# Minibinder mutations against a DinB-like protein

The target is a DinB-like domain-containing protein from Chloroflexota.

Target sequence: MCLCNNLSNKERKVLEPELEEYVKGFDNLHKQIDSIMSFMSDEELNWSPIPNESNSPGIIITHLLGAESFRIHQLAGGIDVKRDRDSEFTVQNYKIEELNKKLNTVSTLTNKILQSLKLNDLNRIHPSVREYEKDESIRWHIIHTIEHFGLHLGHLTLTKQMYDNRHIFRKQNRKK

Starting binder: SKIFEKAARYAERNGARLEFVARLEENTYAFLFKDRDGKLVVVFIREDDRGRVYIAGEMEYGSFKDLLRD

Predicted complex (target, then binder):
């Protein structure tokens, strides 16, 4: 005879399964950025394939973290992050150490906020803050942030590959 | 090469200008184009083991200050 009754049959409120998946998703995305940056120099961080017409890795990462902070920390978490989106696209002299610190700060707060949410919080509708959006749930903002992060992670990865291979365009000798 | 010939045909068909090329793998190249609308597009062109050359994928590369993006 087996007797297992250490747990209440009432639903626990520690962390909903849906929120566990969001925490895992952001952890995976943050680790990918961390991994990519670990193979970059400051020179690469500030390079772009079309100077003044495309984004450097530093710009892409800054924008990713700003967008995450806005939707997760402010819209979901209630913290006024005072985001200046335009400044994210300013050509600067980015440093790997500084962006690593920013990534750690943003990811730590994202994890704290996601772990503090309840299912009912996910259903809350936040008034639109942009003309191109409707009033959307906190759940929508979380999913949209993951989608946006994945998009720019693709841009970042490709930009690094372009940098790593930037000298491959020397003409090949095609003699018969 | 057949890969670069495919890229040239893509550029002509779409009115696009080649801005940058990167070799991602031995048989796979990424071509960064600026299309006729000024949009940045990356086209992945691959040669398979049988020598066939094809567009493996295509994606918008992003832009400065897109007001419709986060």
């Amino acid at each position: 005879m087996c007797l297992c009754n250490n747990l209440s049959n009432k639903e626990r409120k520690v962390l909903e399964p849906e929120l566990e998946e969001y925490v895992k998703g952001f952890d995976n995305l943050h680790k990918q950025i961390d991994s990519i940056m670990s193979f970059m120099s400051d020179e690469e961080l500030n390079w772009s394939p079309i100077p003044n017409e495309s984004n450097s890795p530093g710009i892409i990462i800054t924008h990713l973290l700003g967008a995450e902070s806005f939707r997760i920390h402010q819209l979901a978490g209630g913290i006024d992050v005072k985001r200046d989106r335009d400044s994210e696209f300013t050509v600067q002299n980015y440093k790997i150490e500084e962006l690593n610190k920013k990534l750690n700060t943003v990811s730590t707060l994202t994890n704290k906020i996601l772990q503090s949410l309840k299912l009912n919080d996910l259903n809350r509708i936040h008034p639109s803050v942009r003309e191109y959006e409707k009033d959307e749930s906190i759940r929508w903002h979380i999913i949209h942030t993951i989608e946006h992060f994945g998009l720019h992670l693709g841009h970042l990865t490709l930009t690094k590959q372009m940098y790593d291979n930037r000298h491959i365009f020397r003409k090949q000798n095609r003699k018969k | 090469s057949k890969i670069f010939e495919k890229a040239a045909r893509y550029a002509e068909r779409n009115g696009a200008r080649l801005e940058f090329v990167a070799r991602l793998e031995e048989n796979t190249y990424a071509f960064l184009f600026k299309d006729r609308d000024g949009k940045l597009v990356v086209v992945f062109i691959r040669e398979d083991d049988r020598g066939r050359v094809y567009i493996a994928g295509e994606m918008e590369y992003g832009s400065f200050k897109d007001l419709l993006r986060d």

Every structure and binding effect described here was predicted by computation, and none was measured.

## The first two strands and the C-terminal loop

Phe20→Tyr + Ala22→Arg, in the binder's first strand, was predicted to diminish binding sharply. In the starting design, Phe20 lay among the target's Trp47, Pro49, Met162 and Arg166, and Ala22 touched Met162. The mutant could not be placed reliably on the target. An added hydroxyl or a long, charged side chain may have suited this largely nonpolar patch poorly.

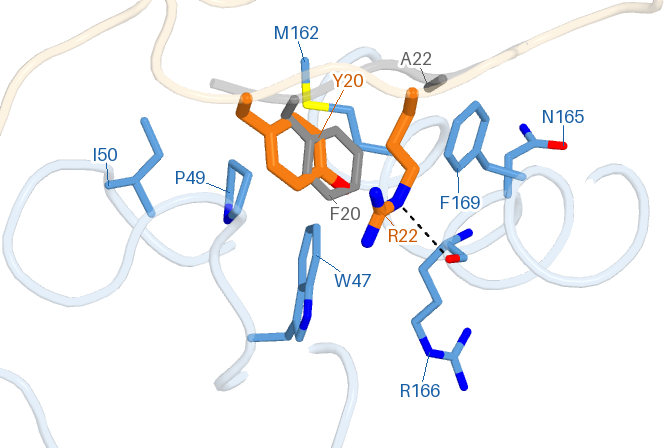
Phe20→Tyr + Ala22→Arg near target Trp47, Pro49 and Met162, with old side chains gray, new ones orange and target residues blue. In every panel, a dashed line is a polar contact in that particular model; the discussion ignores those that don't recur across predictions.

Phe64→Arg + Leu67→Tyr, in the binder's C-terminal loop, ranked higher than the starting design. Leu67 had made no lasting contact, whereas Tyr67 met the target's Asn55, His63, Phe89 and His152 and formed a backbone hydrogen bond with Arg85. Arg64 kept the old contact with target Asn52 and hydrogen-bonded to Glu53, backbone to backbone. A ring settling among aromatic neighbors is a plausible explanation, though neither mutation was tested alone. This design became the parent, the one on which further mutations were made.

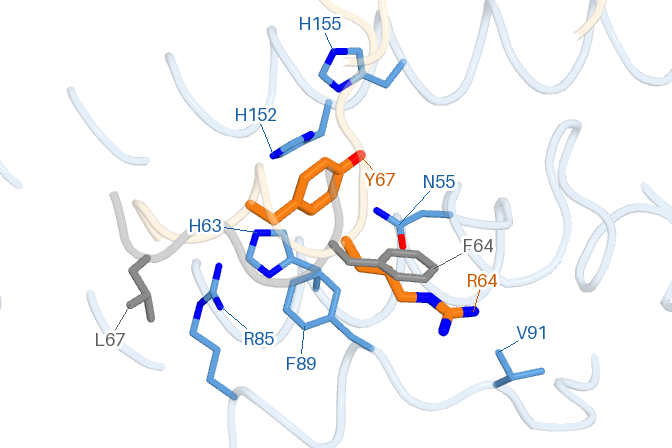
Phe64→Arg + Leu67→Tyr with target Asn55, His63, Arg85, Phe89 and His152.

Leu32→Tyr + Arg64→Ile ranked far below the parent. Leu32, on the second strand, had rested against the target's Pro49, Ile50 and Met162, while Arg64 had lain beside Asn52 and Glu53. No dependable binding mode emerged for the mutant. Tyrosine may have crowded the nonpolar patch, or the branched isoleucine may have disfavored the loop's shape.

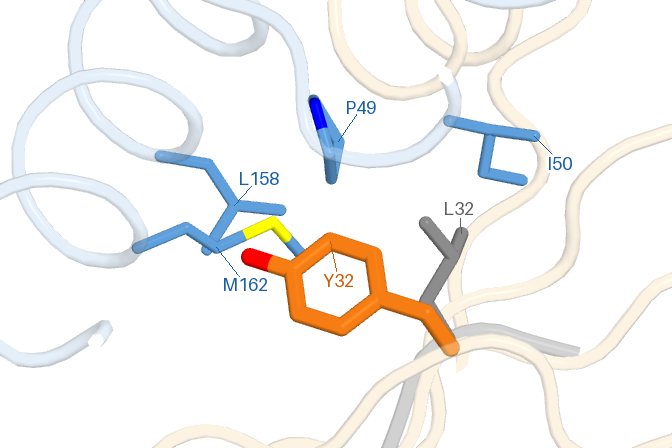
Leu32→Tyr, laid onto the parent's pose, with target Pro49, Ile50, Leu158 and Met162.

Arg64→Asn + Arg69→His was predicted to boost binding, and both mutations were carried forward. Asn64 touched the target's Phe89 instead of Asn52 and Glu53. At binder position 69, a backbone hydrogen bond with target Arg130 gave way to one with Arg71, and the histidine leaned against Tyr132. The binder's Tyr29 also reached target Phe169. Shedding positive charge near the target's arginines may have helped, but the credit belongs to the pair.

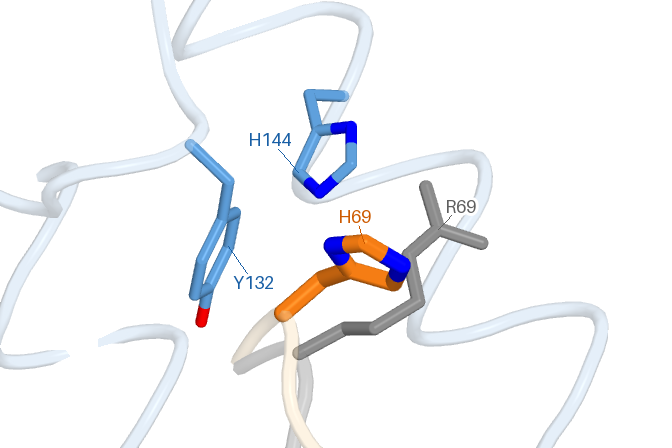
Arg69→His beside target Tyr132 and His144.

## Along the target's C-terminal helix

Phe4→Gln + Tyr61→Phe underperformed the parent in silico. Phe4, in the binder's helix, had touched target Phe169, and glutamine did not maintain that contact. Phe61 preserved the tyrosine's contacts with target Pro49, Leu158, Met162 and His155 but, lacking a hydroxyl, lost the hydrogen bond to Thr159. Either loss could explain the result.

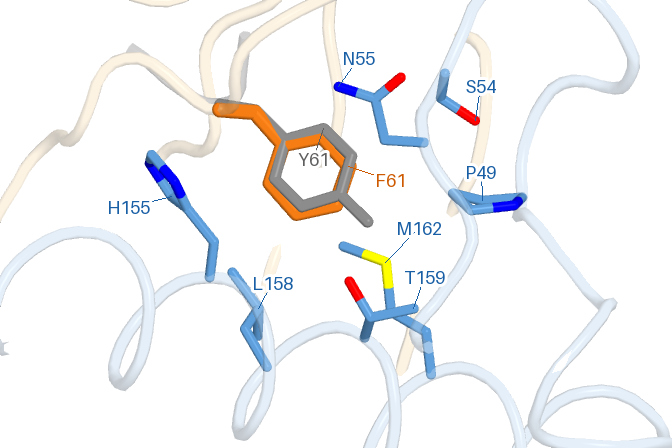
Tyr61→Phe among target Pro49, His155, Leu158, Thr159 and Met162.

Ala22→Met alone was predicted to bind more weakly. The methionine kept alanine's contact with target Met162 and added Gln161, but the binder's Phe20, Leu24 and Tyr29 lost their respective contacts with target Pro49, Gln161 and Phe169. The longer side chain probably held the sheet away from the target, costing its neighbors more than it gained.

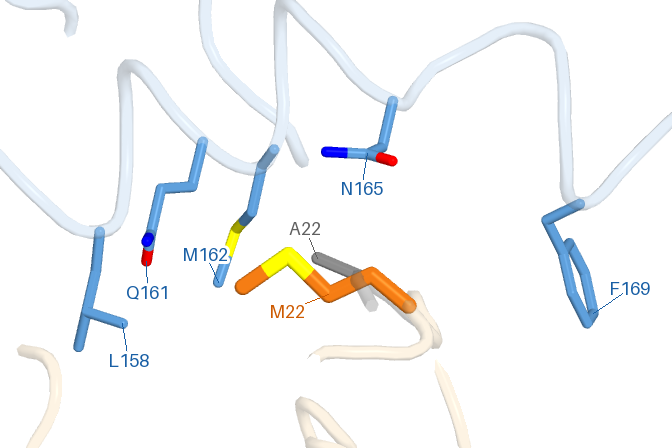
Ala22→Met near target Gln161, Met162 and Asn165.

With Glu19→Ile + Lys34→Glu, the design ranked much worse. In the parent, Glu19 had touched the target's Ile50 and Lys34 had formed a salt bridge with its Glu53. The mutant's position on the target was too uncertain to read contacts from. Replacing that attraction with repulsion between glutamates is a likely cause, although Ile19 may have contributed.

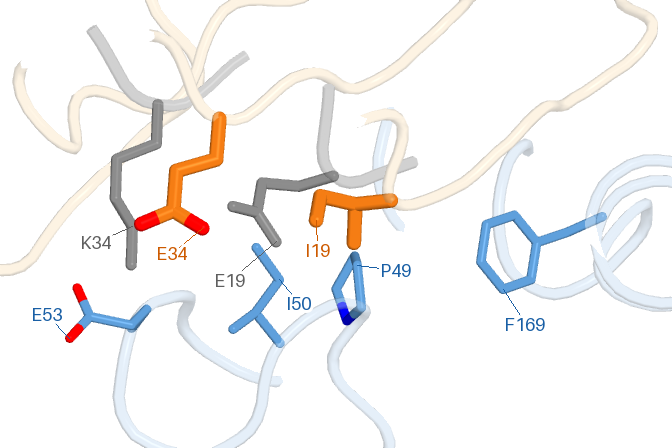
Glu19→Ile + Lys34→Glu near target Pro49, Ile50 and Glu53.

Leu24→Tyr, on the first strand, was predicted to diminish binding. Leucine had touched target Gln161; tyrosine kept that contact, added a backbone hydrogen bond to it and reached Leu158. Meanwhile, the binder's Phe20 gained contact with target Phe169 and Tyr29 lost it. These contacts offered no clear reason for the decline.

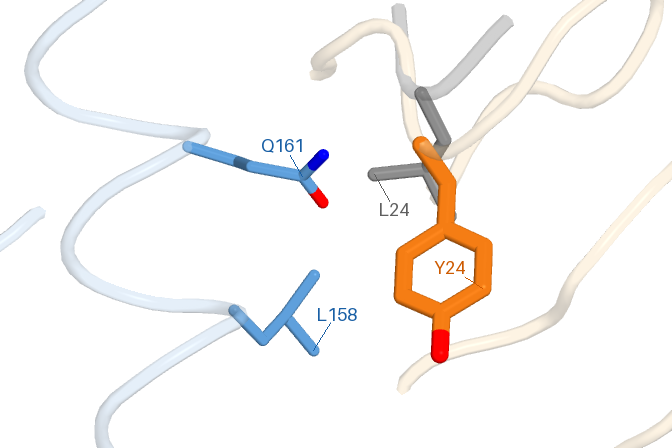
Leu24→Tyr beside target Leu158 and Gln161.

Next door, Arg23→Pro was predicted to bind more tightly and became the new parent. Arginine had only grazed the target's Asn165 and Phe169, whereas proline nestled against both, reached Ile168 and made a backbone hydrogen bond with Asn165. The interface also spread toward the target's C-terminus: binder Phe4 met Gln172, Phe20 met Asn173, and Glu19 formed a salt bridge with Lys176. The binder's Leu32 did lose target Met162. Proline's compact, nonpolar ring probably suited the helix surface, and its rigidity may have steadied the strand.

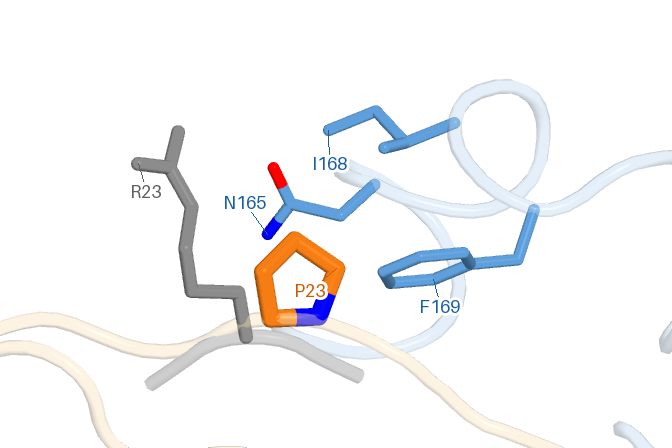
Arg23→Pro against target Asn165, Ile168 and Phe169.

## Strand 1 and the loop beside target Phe89

Phe20→Leu + Asn64→Arg ranked far lower than the Pro23 parent. Leu20 still touched the target's Trp47, Pro49 and Met162, but not Arg166, Asn173 or Lys176, which phenylalanine had reached. Arg64 hydrogen-bonded to the backbone of target Phe89, the residue asparagine had leaned on. The binder's Glu19 lost its salt bridge, and Phe4 and Val21 lost target Gln172. Leucine may have been too small to span the site.

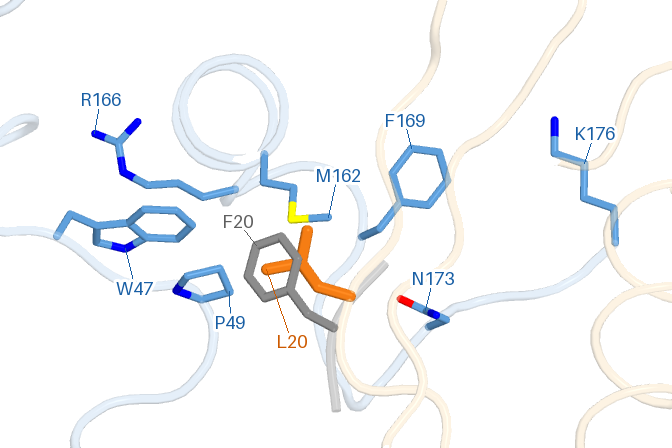
Phe20→Leu among target Trp47, Pro49, Met162, Arg166 and Asn173.

Ala22→Met + Asn64→Arg was predicted to bind more weakly than the parent. Met22 extended beyond target Met162 to Leu158, Gln161 and Asn165. Arg64 kept the Phe89 contact and added hydrogen bonds to the target's Asn52, Ser54, Asn55 and Phe89. However, binder Phe4 lost target Phe169, Phe20 lost Asn173, and the Glu19 salt bridge broke. As with Met22 alone, local gains came with losses farther along the interface.

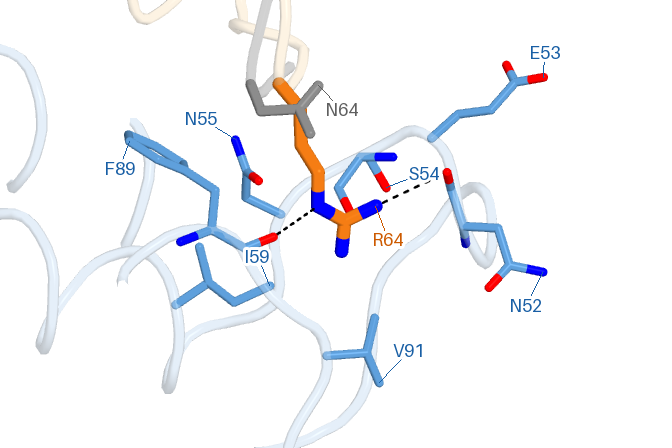
Asn64→Arg with target Asn52, Ser54, Asn55 and Phe89.

Val21→Leu + Asn64→Arg also ranked worse. Val21 had touched the target's Phe169 and Gln172 and made a backbone hydrogen bond with Asn173; leucine retained only Phe169. Arg64 traded its resting contact with target Phe89 for hydrogen bonds involving the backbones of Phe89 and Glu53, and Glu19 again lost its salt bridge. Valine's compact shape may have let the target's helix approach more closely.

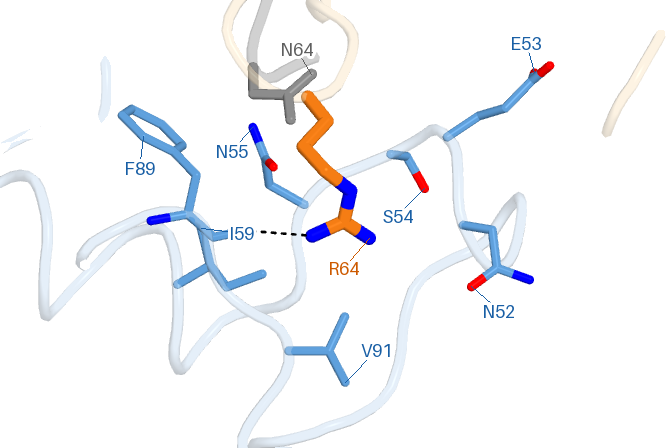
Asn64→Arg near target Glu53 and Phe89.

Lys2→Arg + Asn64→Arg underperformed in silico. Neither side chain at binder position 2 engaged the target consistently, and Arg64 merely brushed the target's Asn52–Asn55 stretch, Phe89 and Val91. Glu19 lost its salt bridge and Val21 lost target Gln172. Because the change at position 2 was conservative and away from the interface, this design suggested that asparagine suited position 64 better. Arginine's shifting contacts across designs implied that it had no settled place there.

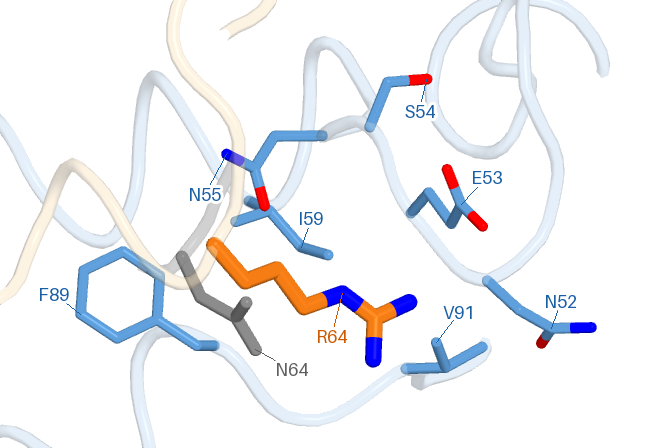
Asn64→Arg beside the target's Asn52–Asn55 stretch, Phe89 and Val91.

## Strand 1 and the surrounding contacts

Arg17→Asp + Phe20→Leu was predicted to diminish binding greatly. Binder position 17 stayed clear of lasting contacts with either side chain. Leu20 held only the target's Trp47 and Met162, giving up Pro49, Arg166, Asn173 and Lys176, while the Glu19 salt bridge and the binder's contacts with target Gln172 disappeared. Both Leu20 designs fell steeply despite different accompanying mutations, which pointed to the phenylalanine ring as an anchor.

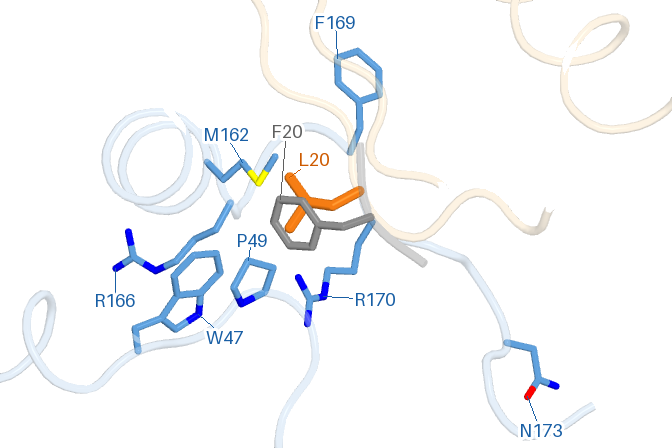
Phe20→Leu with target Trp47, Pro49, Met162 and Arg166.

Val21→Ile + Ser63→Met ranked lower than the parent. Like leucine, Ile21 kept target Phe169 but lost Gln172 and the hydrogen bond with Asn173. In the loop, Met63 lay against the target's Glu53 and Ser54, where serine had only skimmed Glu53 and Asn55. Glu19 lost its salt bridge too. Isoleucine branches as valine does, so extra bulk may have been the problem at position 21, though Met63 could share the blame.

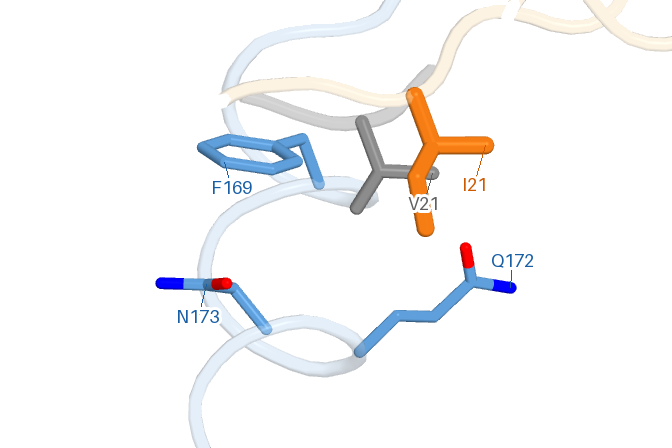
Val21→Ile near target Phe169, Gln172 and Asn173.

Phe4→Arg + Leu40→Ala was predicted to bind far more weakly. Arg4 made only glancing contact with the target's Phe169 and Gln172, against which phenylalanine had rested. On the third strand, Ala40 no longer reached target Ile50 or Ser54. Binder Lys34 gained contact with Ile50, but Glu19 lost its salt bridge. Removing nonpolar support from separate parts of the interface probably explained the large drop, though the share of each mutation remained unknown.

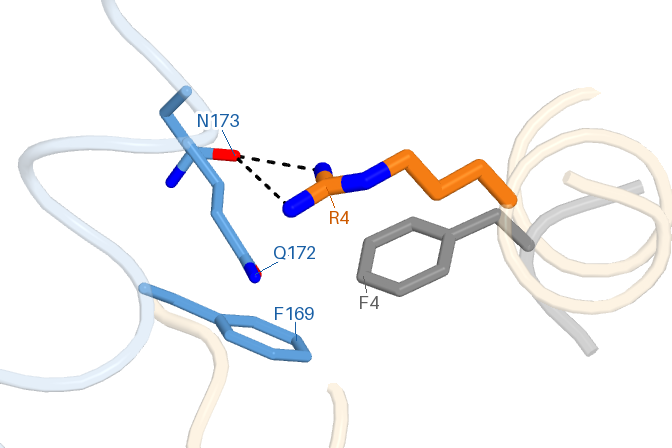
Phe4→Arg beside target Phe169, Gln172 and Asn173.

## What this target wants from a binder

The best design carried Arg23→Pro, Phe64→Asn, Leu67→Tyr and Arg69→His relative to the start. It ranked far higher than the starting binder, and its interface was predicted with confidence.

Final binder: SKIFEKAARYAERNGARLEFVAPLEENTYAFLFKDRDGKLVVVFIREDDRGRVYIAGEMEYGSNKDYLHD

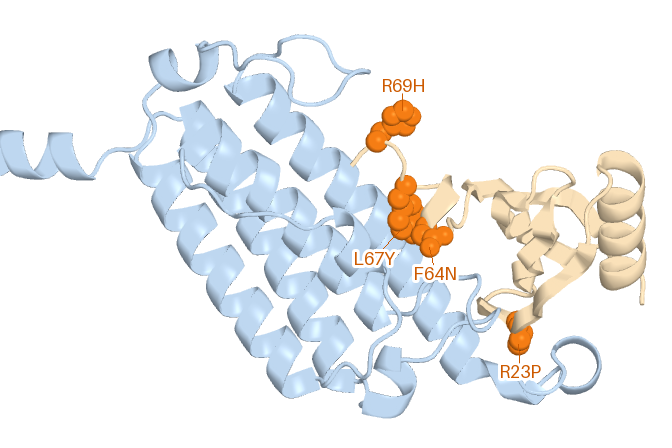
The whole final complex, with the target pale blue, the binder pale orange and side chains that differ from the start as orange spheres.

Along the first strand, the predictions favored a close, mostly nonpolar fit. That meant Phe20 spanning the target's Trp47, Pro49 and Met162, with compact Val21, Ala22 and Pro23 against its C-terminal helix. Proline was the only improvement demonstrated by a lone mutation. Around this strand, the better designs kept Phe4 against target Phe169, Leu24 against Gln161, and Leu32 and Leu40 against Ile50. They also paired binder Lys34 with target Glu53, and the best paired Glu19 with Lys176.

In the loop, the predictions favored Tyr61 with its hydrogen bond to target Thr159, a short polar Asn64 beside Phe89, Tyr67 among His63, Phe89 and His152, and His69 against Tyr132. These preferences rested on paired mutations and were less certain. The binder's Asp70 formed a salt bridge with target Arg71 but was never varied.

The predictions argued against shrinking binder Phe20 or Leu40, enlarging positions 21, 22, 24 or 32, making position 4 polar, reversing the charge at 34 or returning arginine to 64. Several lower-ranked designs gained contacts at the mutated residue while losing others elsewhere, so the predictions favored side chains that left their neighbors' contacts largely intact.